A binder for this site on L-dopachrome isomerase faced a mixed chemical problem. The surface was built mostly from loops, with aromatic rings lying among charged side chains and exposed backbone. A partner had to cover the rings without burying polar groups that it could not pair. Here a nanobody was altered in successive candidates, each compared with the best so far, the working design. All structures and binding outcomes came from prediction, and none was measured.

Target sequence: MPVIHTHVSTPLSAEQRERIKTAYGQAITAVPGKSEGWLMCPFESDMPIYFAGDDSKPAAYVEVNVFGSDVPRSAWEQLTQSIMKALNEELGIPNDRTYIRYTATTDWGWNGSNF

Starting nanobody: EVQLQASGGGFVQPGGSLRLSCAASGSIASFDAIGWFRQAPGKEREFVSAIVGGSNGISYYADSVKGRFTISRDNSKNTVYLQMNSLRAEDTATYYCAPASGPYTAGGYDYWGQGTQVTVSS

In silico complex, binder last:
């Protein structure tokens, strides 16, 4: 059960959102046992984002949260490449203005229960 | 690649019980969820039950089997079980275990075995 929560300082069209969502659905399979069928992709656009005190250039903050533990570092590395490529290609966001935070936890709720 | 093999089917009278087993050739922890799916002749494959998550996983069921079927998992044996009670003629099908690539969706047909036949008749 994965979440890729994307915050961007740029506008985000419906077509751009669909293409990024599709890229995320393919990318999440790098995490063992994860698939698009369980993936949630929240998007927030037009957000003020200061990086180094500067909001004059595009920026992104992405949170990748997964149910589980012991996620291989190589899975996170592949996600970083795929997510940053998608945000750069679709939105022109530089890689050096994009943060991705990775979290794996077993403290997860779904369908009226906790894991 | 991990393979899943269902077994434990058979012939049973209405109201009877069976326990199906889903044995993995490797670690079942490589999947978020393992589910049971069934297919009657001439019908589409349908979701029966799944268990998702770690050692205390969440179990969930199709409405048609709630209260009669119980899914469980034994990680030490790499096995998922389906206890089927109060069986009815409409439960007659070939039963498959597979990864649940979405909450009610079977994924990765390459993981499927032959399935196991359950026949409920008077």

Numbering runs sequentially along each chain and follows no antibody scheme. At the start, the nanobody's CDR1 lay against the target's Met1, Gly33, Lys34 and Trp38. CDR2 reached the target's Trp110 and Phe115, while CDR3 met Ser35, Gly37 and both tryptophans.

The candidate S30Y + F31P + G53Y + G102L was predicted to bind far worse and was dropped. It had no reliable placement on the target. Ser30 had made a backbone hydrogen bond to the target's Gly33, while the other replaced residues only grazed the surface. Added bulk or a loop constrained by proline could have been responsible.

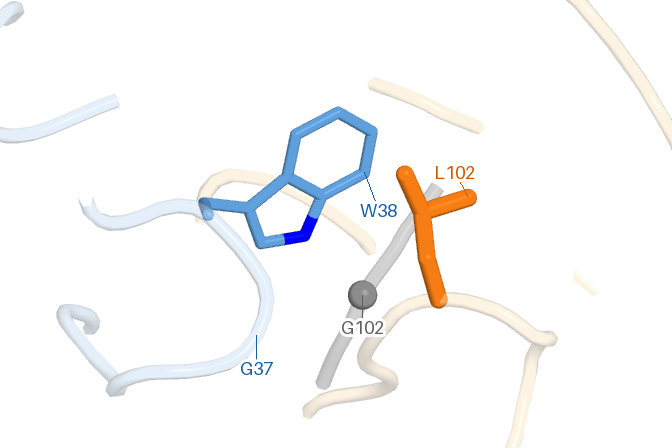
G102L is shown near the target's Gly37 and Trp38, with the old side chain gray, the new one orange and target residues blue. Each close-up shows one of several predicted models, with close polar atoms joined by dashes; a bond that most other predictions lack is treated as absent in the text.

I58N + S101G performed about the same in silico and was not kept. Asn58 stayed against the target's Trp110 but gave up the isoleucine's contacts with Ser113 and Phe115. Gly101 lost the backbone hydrogen bonds to the target's Ser35 and Gly37. The binder's Asp32 newly rested on Trp38, which may have compensated.

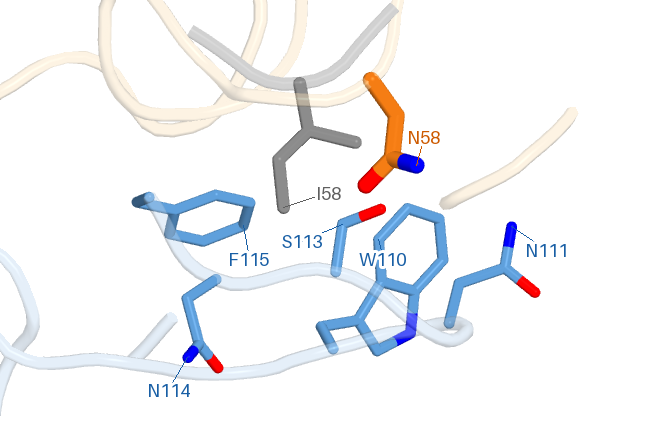
I58N is shown with the target's Trp110, Ser113 and Phe115.

S30R + D32S outperformed the starting nanobody in silico and became the working design. The contacts did not explain why. Arg30 lost the backbone bond to the target's Gly33, and Ser32 surrendered both the aspartate's salt bridge with Lys34 and its hydrogen bond to the Met1 backbone.

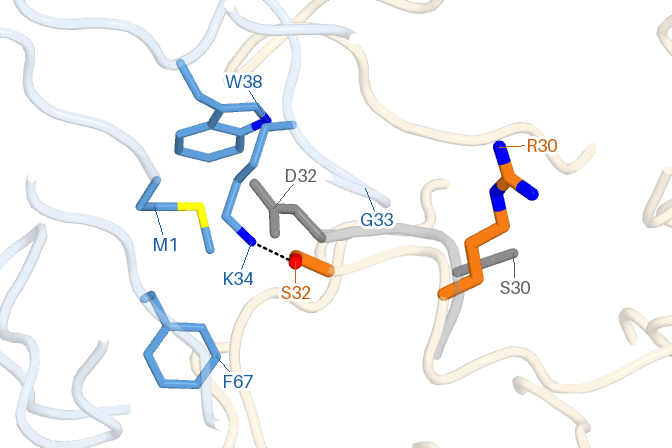
D32S and S30R are shown with the target's Met1, Gly33 and Lys34.

R30S + S32D + I58L + Y104R was predicted to bind better still and was adopted. The restored Ser30 bonded to the target's Pro32 and Lys34, and Asp32 recovered its Met1 bond and salt bridge. The binder's Ser27 and Ala29 also engaged the target's loop at Ser69 and Asp70. Leu58 kept Trp110 and Ser113 but left Asn114 and Phe115, and position 104 had no lasting contact before or after. Since the reversions left only I58L + Y104R different from the start, that pair presumably helped, perhaps by shifting how the loops sat.

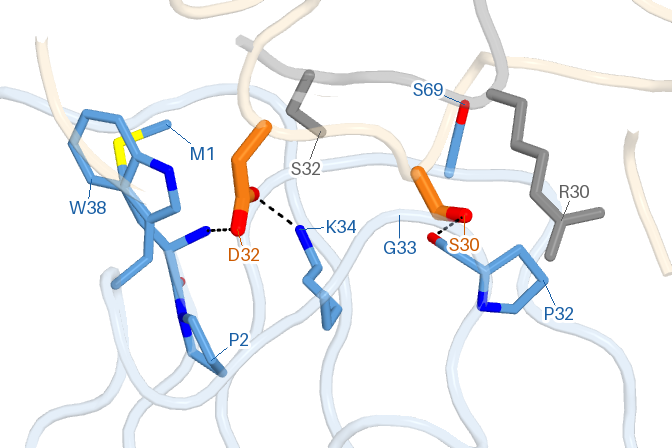
S32D and R30S are shown with the target's Met1, Pro32, Gly33 and Lys34.

With F31I + G57A, predicted binding was far worse, and the working design stood. No dependable complex emerged. Phe31 had lain against the target's Pro32 and Gly33, whereas Gly57 merely brushed Phe115. A flat ring can cover proline and bare backbone in a way that branched isoleucine may not.

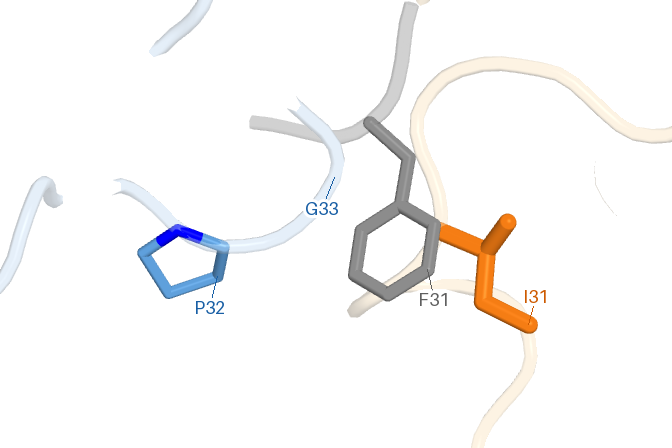
F31I is shown beside the target's Pro32 and Gly33.

S30W + D32E + A33L + V52S underperformed by a wide margin in silico and was discarded. Its position on the target was uncertain. The replacements enlarged the CDR1 residues serving the target's Pro32, Lys34 and Trp38, and made polar the valine that had touched both tryptophans. Glutamate preserved the charge at 32, but that did not suffice in this company.

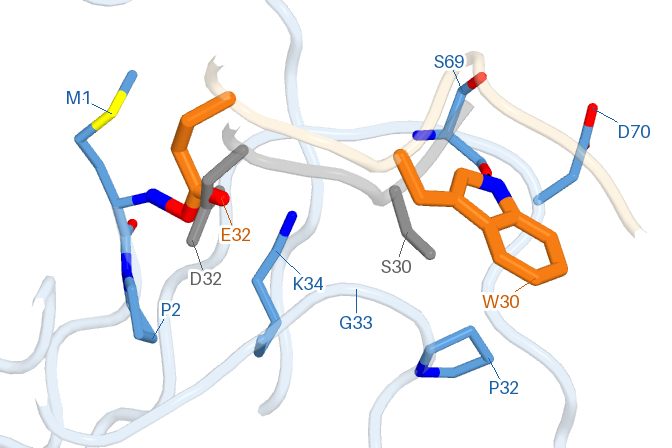
S30W and D32E are shown with the target's Met1, Pro32 and Lys34.

A33G + G102R was predicted to bind worse and was set aside. Removing the methyl group of the binder's Ala33 ended its contact with the target's Trp38. Arg102, like the glycine before it, only skimmed Gly37 and Trp38. Lost nonpolar cover for the indole was a plausible cause, though the new positive charge may also have mattered.

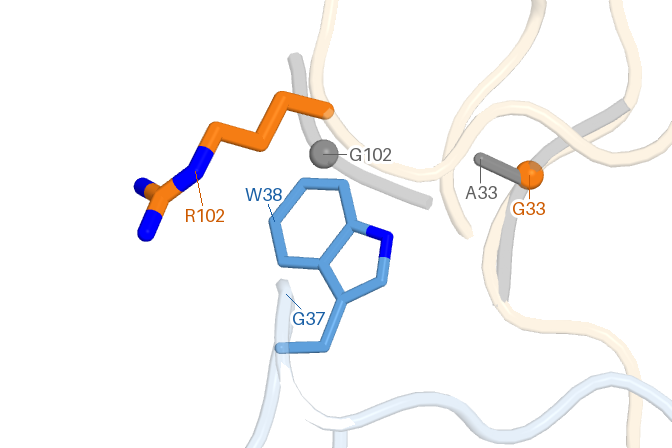
G102R and A33G are shown near the target's Gly37 and Trp38.

G102D + A106L outperformed the working design in silico and replaced it. Asp102 stayed at the fringe of the target's Trp38, and Leu106 just reached that residue, where alanine had made no stable contact. Such faint contacts explained little, and neither replacement could be credited alone.

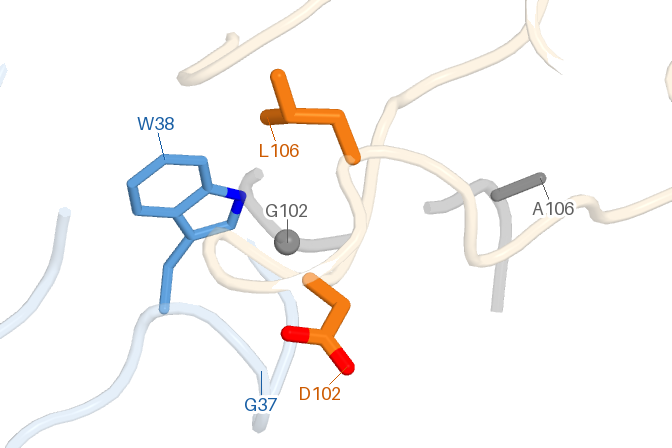
G102D and A106L are shown near the target's Gly37 and Trp38.

For F31I + D32F, the prediction was far worse binding, and the pair was rejected. The complex could not be modelled with confidence. Phenylalanine could reproduce neither the salt bridge from Asp32 to the target's Lys34 nor its bond to Met1. Serine had been tolerated there, so bulk may have mattered more than lost charge. Phe31 had also again been removed from the target's Pro32 and Gly33.

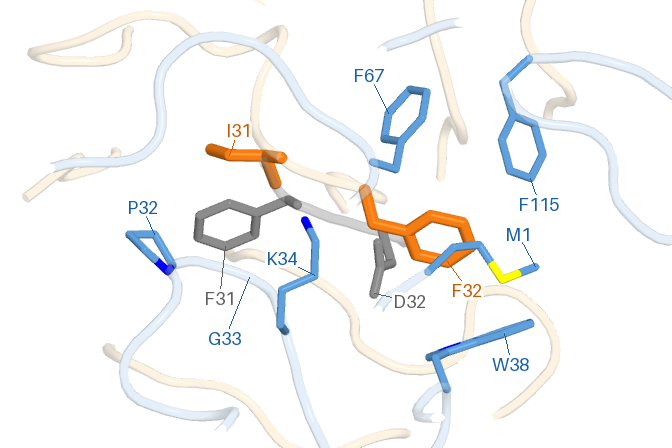
D32F and F31I are shown with the target's Met1, Pro32, Gly33 and Lys34.

G53F + S101H underperformed heavily in silico and was not retained. Locally it gained contacts: Phe53 settled against the target's Phe67, which glycine had only grazed, and His101 added packing and a further hydrogen bond at Ser35. However, the binder's Ser27 lost Asp70 and its Ala33 lost Trp38. The larger side chains may have displaced CDR1.

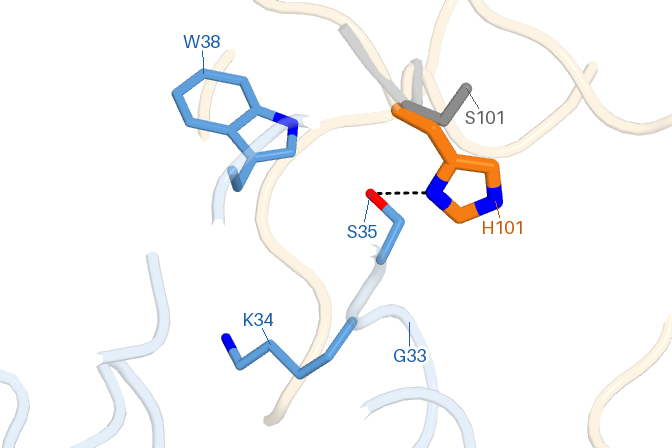
S101H is shown with the target's Lys34, Ser35 and Trp38.

G57V + P103M left predicted binding essentially unchanged, so the working design remained. Val57, like glycine, hardly met the target's Phe115. Met103 kept the proline's contact with Trp38, reached Trp110 and bonded to Gly37 through its backbone, while the binder's Asn56 gained a bond to Asn114. Tolerance of valine at 57 suggested that F31I had been the costlier half of F31I + G57A.

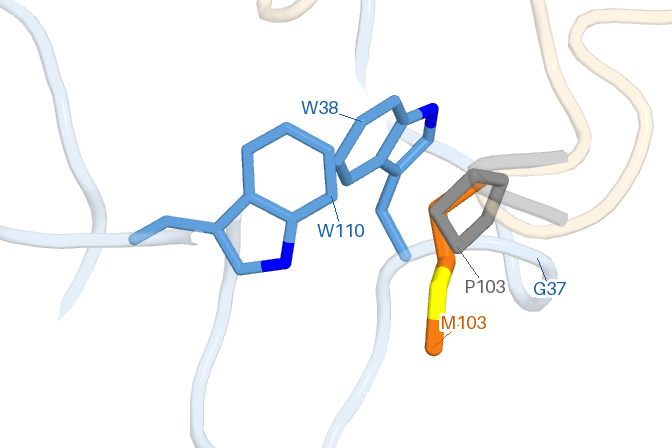
P103M is shown with the target's Gly37, Trp38 and Trp110.

D32R + P103D was predicted to bind far worse and was abandoned. It yielded no trustworthy binding arrangement. Arginine put a positive charge where Asp32 had paired with the target's Lys34, and aspartate put a negative one where Pro103 had covered Gly37 and Trp38. Either repulsion or the cost of burying a charge could have accounted for the result.

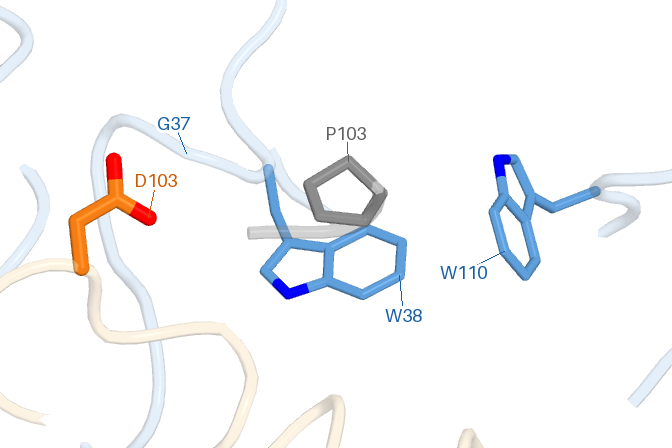
P103D is shown with the target's Gly37, Trp38 and Trp110, the variant laid onto the earlier design's pose.

In silico, S30D + D32I + S101P + P103L greatly underperformed and was dropped. It too lacked a credible placement. Ile32 could not form the salt bridge to the target's Lys34, and Asp30 offered no hydroxyl to donate to the Pro32 backbone. Proline removed the amide hydrogen at 101, whose backbone had bonded to Ser35, and leucine reshaped the contact with Trp38. These effects could not be separated.

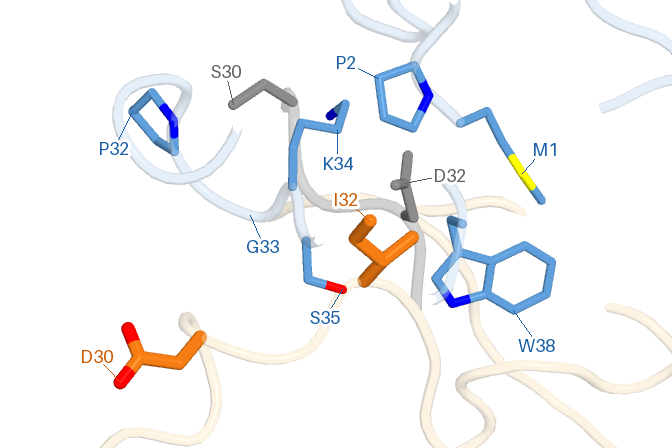
D32I and S30D are shown with the target's Met1, Pro32 and Lys34.

S30A + G54D was predicted to bind much worse and was not carried forward. Ala30 kept the backbone bond to the target's Lys34 but, lacking a hydroxyl, merely leaned on Pro32. Asp54 pressed a carboxylate against the target's Phe67, a poor chemical match at a spot that glycine had only brushed. The binder's Ser27 and Ala29 also let go of Ser69 and Asp70, which probably contributed.

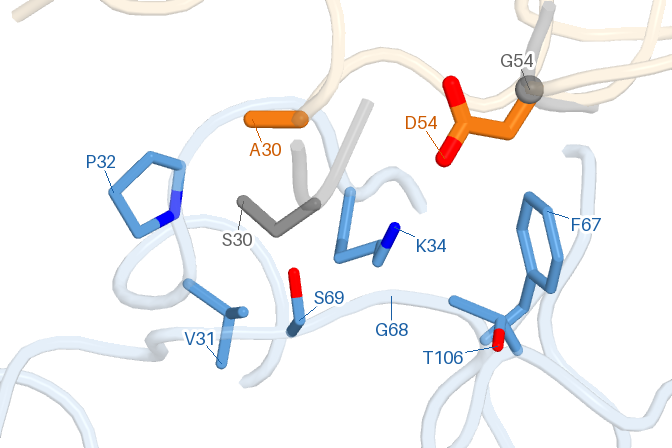
S30A and G54D are shown with the target's Pro32, Lys34, Phe67 and Ser69.

A100V + S101L outperformed the working design in silico and took its place. Both positions kept their backbone hydrogen bonds, Val100 to the target's Trp38 and Leu101 to Ser35, and the leucine now also nestled against Ser35. The pair appeared to add nonpolar contact without sacrificing the polar ones.

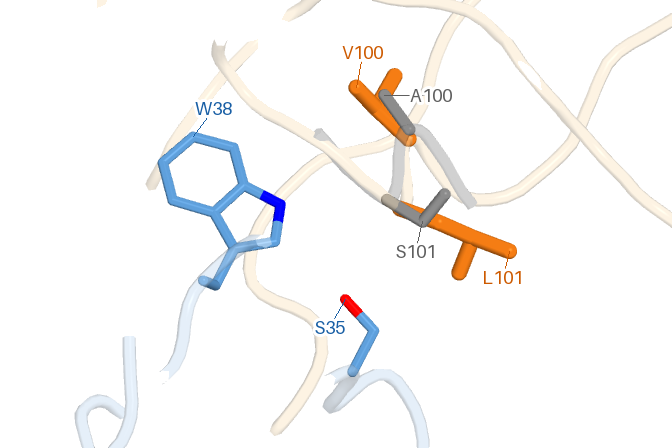
S101L and A100V are shown with the target's Ser35 and Trp38.

A29L + L58K was predicted to bind far worse and was rejected. Ala29 had fitted against the target's Ser69 and Asp70, with a backbone bond to the former. Leucine held none of this, and the neighboring Ser27 and Ser30 lost hydrogen bonds too. Lys58 traded packing against the target's Trp110, Ser113 and Phe115 for a hydrogen bond to Ser113. Crowding in CDR1 and uncovered aromatic surface were both plausible causes.

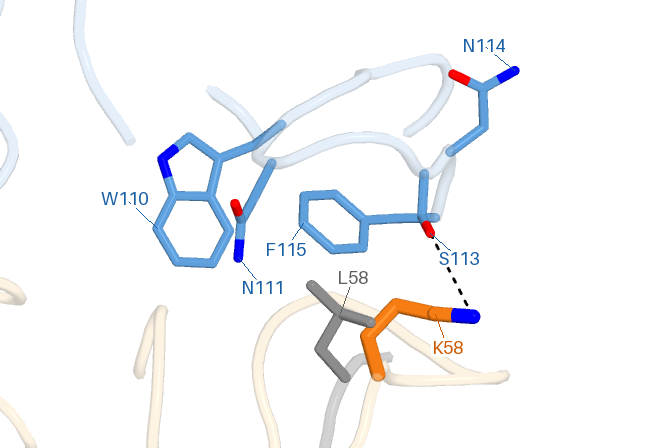
L58K is shown with the target's Trp110, Ser113 and Phe115.

The best design overall was the one reached with A100V + S101L. It differed from the start by I58L + A100V + S101L + G102D + Y104R + A106L, had a confidently modelled interface and was predicted to bind far better.

Final nanobody: EVQLQASGGGFVQPGGSLRLSCAASGSIASFDAIGWFRQAPGKEREFVSAIVGGSNGLSYYADSVKGRFTISRDNSKNTVYLQMNSLRAEDTATYYCAPVLDPRTLGGYDYWGQGTQVTVSS

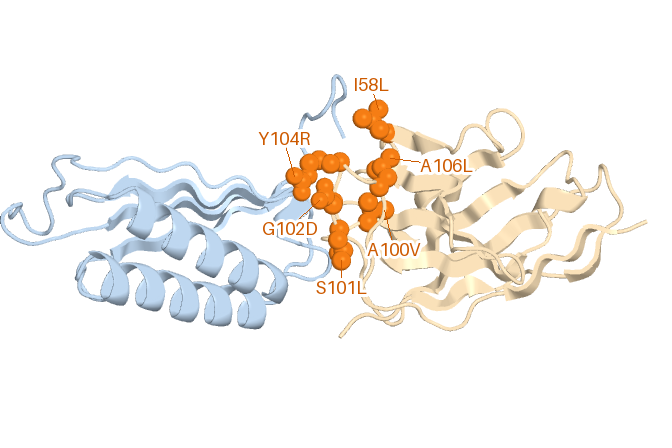
The whole final complex is shown with the target pale blue, the binder pale orange and side chains that differ from the start as orange spheres.

Against this target, the predictions favored a closely fitted CDR1 beside nonpolar cover for the tryptophans. In CDR1, that meant Ser27 and a small Ala29 facing the target's Ser69 and Asp70, a hydroxyl at 30 for the Pro32 backbone, and an aromatic ring at 31. Asp32 suited the target's Met1 and Lys34, although a design with Arg30 and Ser32 also did well. The binder's Ala33, Val52, Leu58, Tyr60 and Pro103 covered Trp38 and Trp110, with methionine a possible alternative at 103. Val100 and Leu101 supplied backbone bonds to Trp38 and Ser35 while carrying nonpolar side chains.

The predictions disfavored candidates that enlarged Ala29, replaced Phe31, put a large or positive residue at 32, filled in Gly53 or Gly54, or placed a charge at 58 or 103. Because replacements always came in groups, each of these cautions remained an inference.